User: A phenylalanine on one strand of the target, a pyrimidine/purine nucleoside phosphorylase from Gallionellaceae, is ringed by side chains of this nanobody. How do substitutions around the site fare?

Target: MSDRIDNVSVGKKSNVFFDGKCVSHSVFFPDGSRKTVGVVLPNSKLTFNVGAPELMEITAGSCSVKIAGEAAFNTYAAGSSFKVAENSSFDIHTGADAVDYVCSFG

Starting nanobody: QVQLVESGGGLVQPGGSLRLSCVASGFTSKEAMMNWFRQAPGKEREFVAGVILIYDKLYYADSVKGRFTVSRDDAKNTVYLQMNSLKPEDTGVYYCKRVDFSTGLPLWGQGTQVTVSS

A model of the two together, with the target as the first chain:
Amino acid sequence: MSDRIDNVSVGKKSNVFFDGKCVSHSVFFPDGSRKTVGVVLPNSKLTFNVGAPELMEITAGSCSVKIAGEAAFNTYAAGSSFKVAENSSFDIHTGADAVDYVCSFG
Amino acid sequence: QVQLVESGGGLVQPGGSLRLSCVASGFTSKEAMMNWFRQAPGKEREFVAGVILIYDKLYYADSVKGRFTVSRDDAKNTVYLQMNSLKPEDTGVYYCKRVDFSTGLPLWGQGTQVTVSS
């Protein structure tokens, strides 16, 4: 598992959500695809509505996530991931530590 | 209300050229990618070339570098694919795809047939 993404272009404009509790940047790959690399700040309880299907890979920290249609929150730590279906949503809760992630689309 | 319409396909001999157009209507944001894909019979769609509109950043698959060029005319809401030195392996249906960053959802055109045959 790599600590970095190589050979990408980074969009300088940040994506800022929930008054700064979540911030990301778009990264663009030579094959025409896009991901975002971001952080959810500590002590946050956020709800994300998604368009395209998403793969959320947790790269640092630990969070609790409830995906719409599932019964309960589950814990996701660094090295784990979850998928969110097209036009769905998820709740994400962070504790004392920030949570880093990579989001893929499609 | 929104749509992508490709045109410019046809039958051409190896070594020939074609210019494809993708007219995008109903869009107001440049925070998007506009890509060309192609699909040969019995194969999956493959990435050919594209542009990140807001950054004017061009991307090409290795198989088309030096032969194909992406360009755009924002006044006409059109992205072009200039295809030179065409080969039989370039044969397929060429699709225009747009992905807005706000939703991540793809929109595809209907496609235009390109046939390269001696």
């Amino acid at each position: 598992m790599s600590d970095r993404i190589d050979n990408v272009s980074v969009g300088k404009k940040s994506n800022v959500f929930f008054d700064g509790k979540c911030v990301s940047h778009s990264v663009f790959f030579p094959d025409g695809s896009r991901k975002t690399v971001g952080v959810v700040l500590p002590n946050s309880k956020l709800t994300f509505n998604v368009g395209a299907p998403e793969l959320m890979e947790i790269t640092a920290g630990s969070c609790s996530v409830k995906i719409a249609g599932e019964a309960a929150f589950n814990t996701y730590a660094a090295g784990s991931s979850f998928k969110v279906a097209e036009n769905s949503s998820f709740d994400i809760h962070t504790g004392a530590d920030a949570v880093d992630y990579v989001c893929s689309f499609g | 209300q929104v749509q992508l319409v490709e045109s410019g396909g046809g039958l051409v001999q190896p070594g020939g050229s074609l210019r494809l157009s993708c007219v995008a209507s109903g869009f107001t944001s440049k925070e998007a990618m506009m890509n060309w894909f192609r699909q040969a019979p019995g194969k999956e769609r493959e990435f050919v070339a594209g542009v990140i509109l807001i950054y004017d950043k061009l991307y090409y698959a290795d198989s088309v570098k030096g032969r194909f060029t992406v360009s755009r005319d924002d006044a006409k809401n059109t992205v072009y694919l200039q295809m030179n030195s065409l080969k039989p392996e370039d044969t397929g249906v060429y699709y225009c795809k747009r992905v807005d960053f706000s939703t991540g959802l793809p929109l595809w055109g209907q496609g235009t047939q390109v046939t390269v045959s001696s």

Expert: Every structure and binding effect here is computed, not measured. That ring is the target's Phe28, with numbering sequential along each chain rather than by an antibody scheme. Each round alters the template, meaning the best design so far.

User: The binder's Ile52, in CDR2, rests against the target's Phe28. Is I52N predicted to bind more weakly or more strongly?

Expert: Far more weakly, most likely. No reliable binding mode emerges, perhaps because a polar amide is a poor partner for the ring.

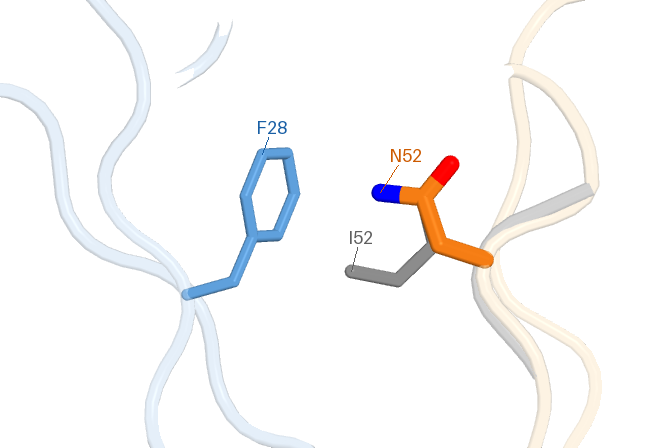
I52N laid onto the template's pose near Phe28, with the old side chain gray, the new one orange and target residues blue. Only one of the repeated predictions is pictured each time, with dashes for its possible hydrogen bonds; the text goes by what most predictions agree on, which may be fewer bonds.

User: The binder's Tyr55 touches the target's Gly11 and Phe28, while its Phe101 lies against Phe28 and Arg34, with a backbone hydrogen bond to the latter. Does Y55F/F101W impair predicted binding?

Expert: Yes, severely, in the prediction. The placement becomes uncertain, and either the lost hydroxyl or the larger ring could be responsible.

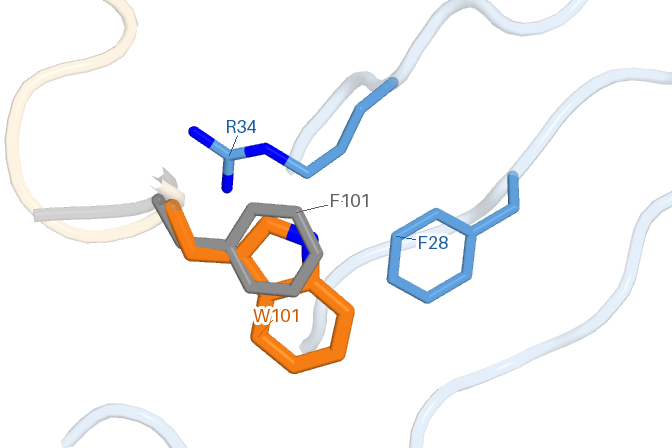
F101W laid onto the template's pose beside Phe28 and Arg34.

User: Tyr59, in CDR2, covers the target's Phe28, Phe29 and Pro30. Would you keep Y59L or drop it?

Expert: Keep it; predicted binding improves, making this the template. Leucine only grazes the target's Phe29 and Gly32, so contacts don't explain the gain.

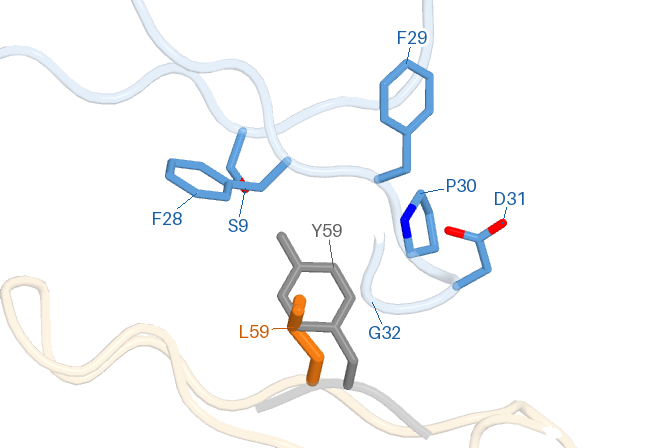
Y59L with the target's Phe28, Phe29, Pro30 and Gly32.

User: Glu31, in CDR1, forms a salt bridge with the target's Lys13, and Leu105, in CDR3, nestles against its Gly51, Ala52 and Glu86. Is E31I/L105V expected to be weaker or stronger?

Expert: Much weaker, by prediction, with no settled pose. Losing the charge pair and shortening the leucine are both plausible causes.

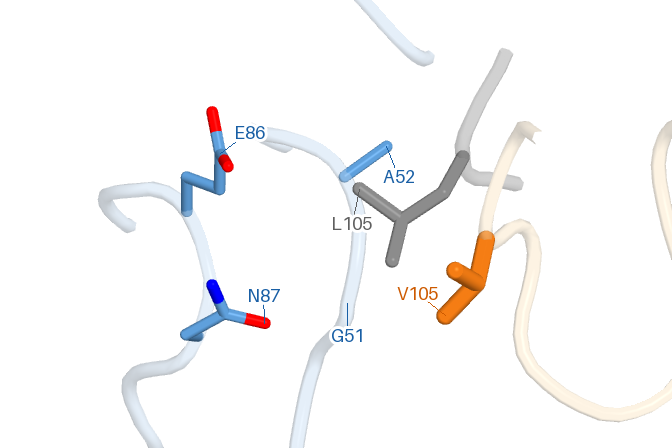
L105V beside the target's Gly51, Ala52 and Glu86.

User: Does F101L/L105F, changing the CDR3 residues facing the target's Phe28 and Ala52 respectively, hurt modelled binding?

Expert: Yes, predicted binding is impaired. Both positions retain their contacts, and the binder's new phenylalanine also reaches the target's Asn87. The contacts offer no explanation, and neither substitution can be singled out.

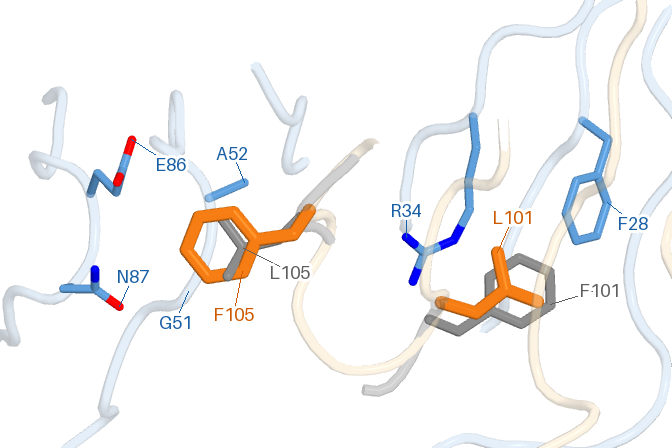
F101L/L105F with the target's Phe28, Arg34, Ala52, Glu86 and Asn87.

User: Back at the binder's Ile52, against the target's Phe28: keep or drop I52Q?

Expert: Drop it; binding is expected to suffer badly. As with asparagine, no dependable complex appears, suggesting that the trouble is polarity rather than length.

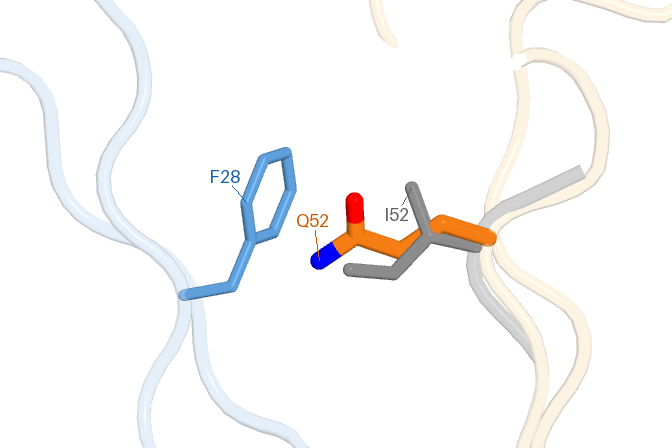
I52Q laid onto the template's pose near the target's Phe28.

User: Would F101I, replacing the binder's ring against the target's Phe28 and Arg34, weaken or strengthen predicted binding?

Expert: Weaken it greatly, most likely, leaving the docking unresolved. The variant with leucine here held its pose, so isoleucine's branch next to the backbone may fit poorly.

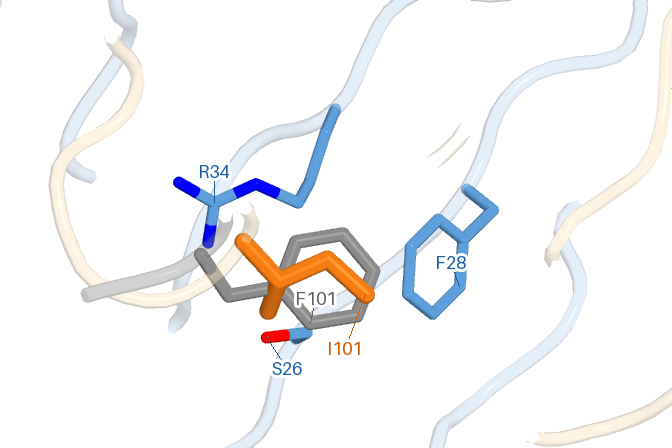
F101I with the target's Ser26, Phe28 and Arg34.

User: Does L105E harm computed binding, given that the binder's leucine touches the target's Gly51, Ala52 and Glu86?

Expert: Yes, predicted binding falls sharply, and no clear arrangement is found. A carboxylate probably loses the nonpolar packing and may repel Glu86.

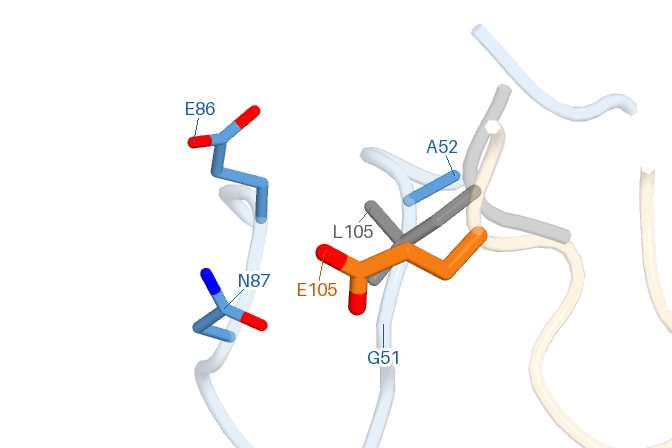
L105E beside the target's Gly51, Ala52 and Glu86.

User: Tyr55, in CDR2, leans on the target's Gly11 and Phe28. Is Y55L one to keep?

Expert: Drop it; modelled binding is far poorer, with no trustworthy pose. Leucine may lack the reach and flat face of tyrosine, and the hydroxyl could matter too.

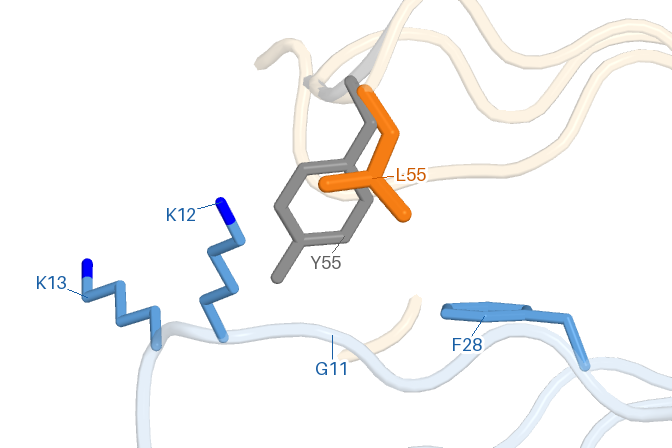
Y55L with the target's Gly11, Lys13 and Phe28.

User: The binder's Ala32 has no lasting target contact, while its Leu105 meets the target's Gly51, Ala52 and Glu86. Is A32I/L105R predicted to be weaker or stronger?

Expert: Far weaker, most likely, and the nanobody has no definite position. Arginine could in principle pair with Glu86, but this patch may dislike either charge. Added bulk in CDR1 could equally be at fault.

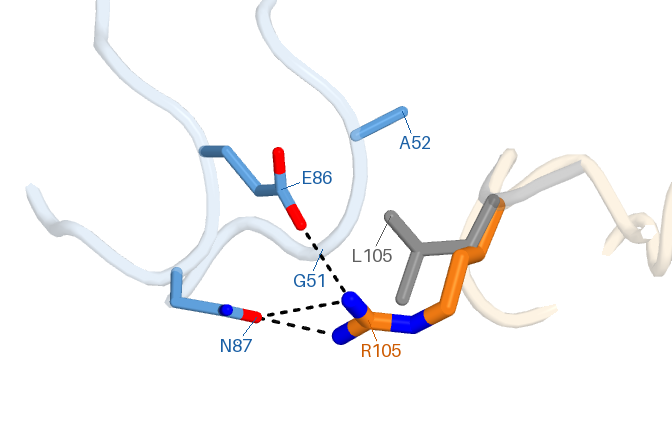
L105R beside the target's Gly51, Ala52 and Glu86.

User: Is E31V alone, at the binder's salt bridge to the target's Lys13, expected to impair binding?

Expert: Yes, heavily, according to the prediction. No convincing complex forms, which suggests the charge pair helps anchor the nanobody.

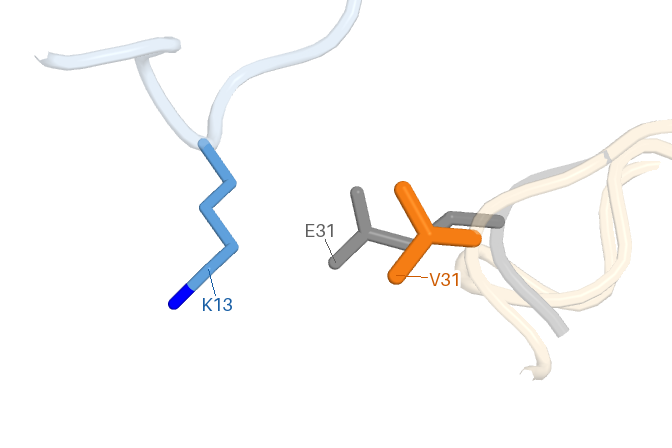
E31V near the target's Lys13.

User: Lys57, in CDR2, brushes the target's Ser9, and Gly104, in CDR3, skims its Arg34 and Ala52. Keep or drop K57I/G104N?

Expert: Keep it as the new template; predicted binding improves. Ile57 settles against Ser9, while Asn104 hydrogen-bonds to Arg34 and touches the target's Phe105. The binder's Tyr55 also gains contact with Lys13, though Phe101 loses its backbone bond to Arg34. Firmer contact at two loose spots probably helps, but the credit can't be divided.

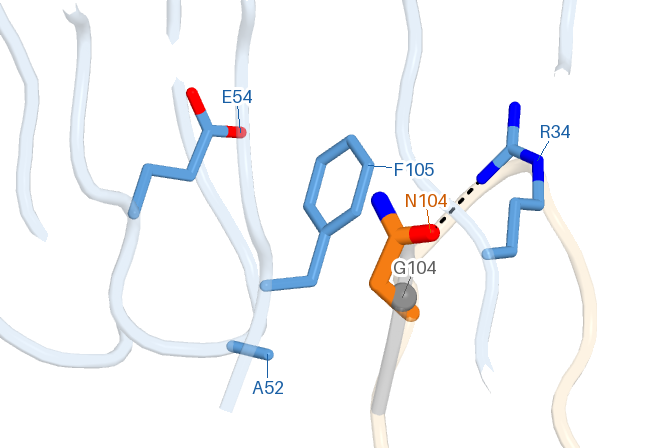
G104N with the target's Arg34, Ala52 and Phe105.

User: The binder's Leu59 only just reaches the target's Phe29 and Gly32. In this template, is the reversal L59Y modelled as weaker or stronger?

Expert: Weaker, most likely. Tyrosine hydrogen-bonds to the target's Ser9 and Phe28 backbone and covers Phe28, Phe29 and Pro30, and the binder's Met33 reaches Arg34. But Ile57 loses its hold on Ser9. That may contribute, although leucine was also favored before Ile57 arrived. More contacts need not mean better predicted binding.

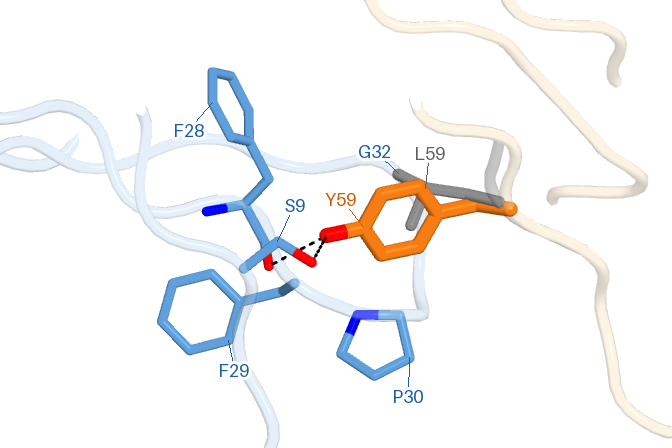
L59Y with the target's Ser9, Phe28, Phe29 and Pro30.

User: Asn35, in CDR1, hydrogen-bonds to the backbone of the target's Gly32. Does N35Y impair computed binding?

Expert: Yes, by a wide predicted margin. Tyrosine still makes that bond and presses against Gly32, but the binder's Met33 trades Gly32 for Arg34. The bulky ring may crowd this turn of the target.

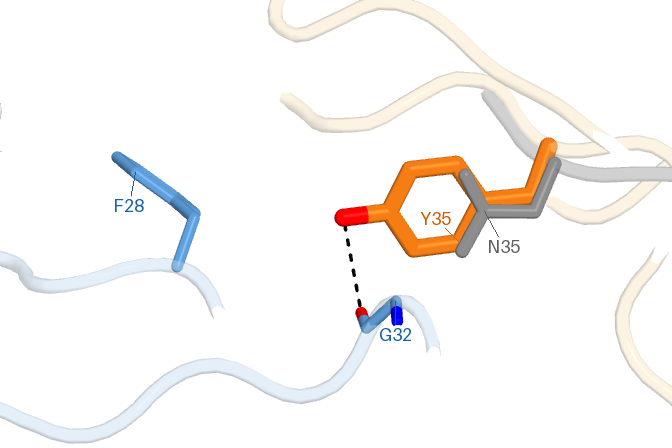
N35Y with the target's Phe28 and Gly32.

User: The binder's Met33 lies on the target's Phe28 and Gly32, and its Asn104 engages the target's Arg34 and Phe105. Would you keep M33L/N104L?

Expert: Drop it; computed binding suffers greatly, and the pose is in doubt. Leucine lacks both methionine's flexibility and asparagine's hydrogen-bonding amide, and either loss might be the cause.

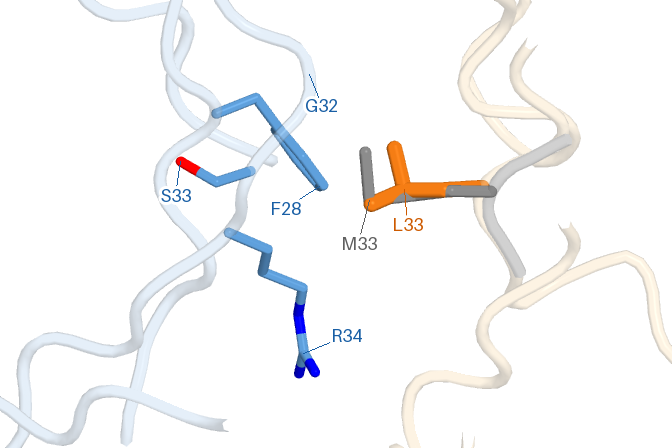
M33L with the target's Phe28, Gly32 and Arg34.

User: Is I52V, at the binder's isoleucine against the target's Phe28, predicted to be weaker or stronger?

Expert: Stronger, most likely, so it is carried forward. Valine preserves the nonpolar contact, and the binder's Ile57 now reaches Phe28 too, perhaps using the room left by the missing carbon.

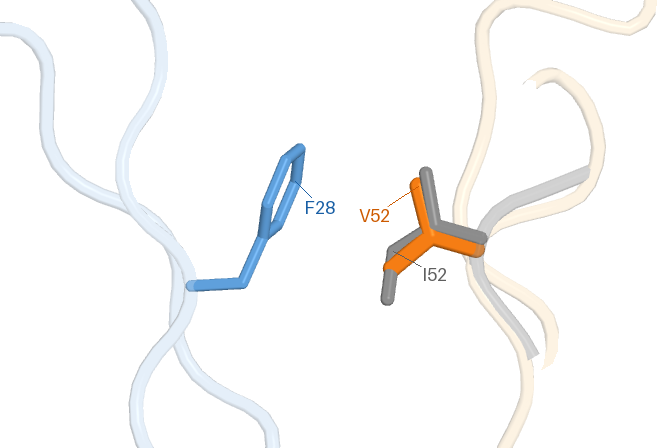
I52V beside the target's Phe28.

User: Which design is best overall?

Expert: The one carrying I52V/K57I/Y59L/G104N. It is predicted to bind far better than the starting nanobody, with a confidently modelled interface.

Final nanobody: QVQLVESGGGLVQPGGSLRLSCVASGFTSKEAMMNWFRQAPGKEREFVAGVVLIYDILLYADSVKGRFTVSRDDAKNTVYLQMNSLKPEDTGVYYCKRVDFSTNLPLWGQGTQVTVSS

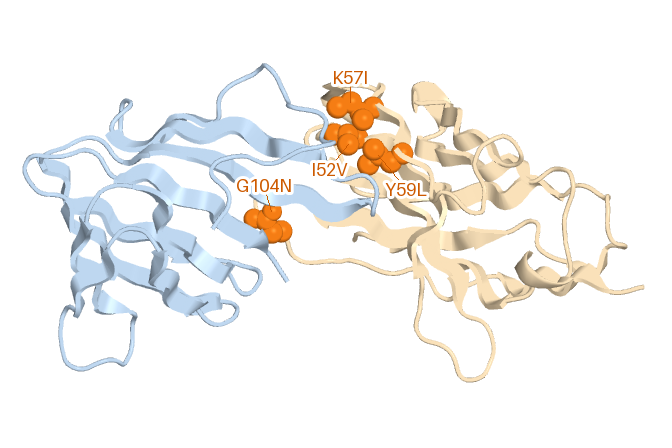
The final complex, with the target pale blue, the binder pale orange and side chains that differ from the start as orange spheres.

User: So what does this target want from a binder?

Expert: The predictions favor a snug, largely nonpolar collar around the target's Phe28, made of the binder's Met33, Val52, Tyr55, Ile57 and Phe101. Position 52 does best small and hydrophobic, the aromatic rings at 55 and 101 are worth retaining, and leucine beats tyrosine at nearby 59.

Around that collar, they favor polar anchors: Glu31 paired with the target's Lys13, a compact Asn35 at the Gly32 backbone, and Asn104 at Arg34, though Asn104 is supported only in combination with Ile57. The binder's Leu105 suits the patch at Gly51, Ala52 and Glu86. Its Phe47 against Asp31 and Gly32, and its Thr103 backbone bond to Ala52, persist but are untested.

On the binder, the predictions argue against amides at 52, valine at 31, tyrosine at 35, leucine at 55, isoleucine at 101 and glutamate at 105.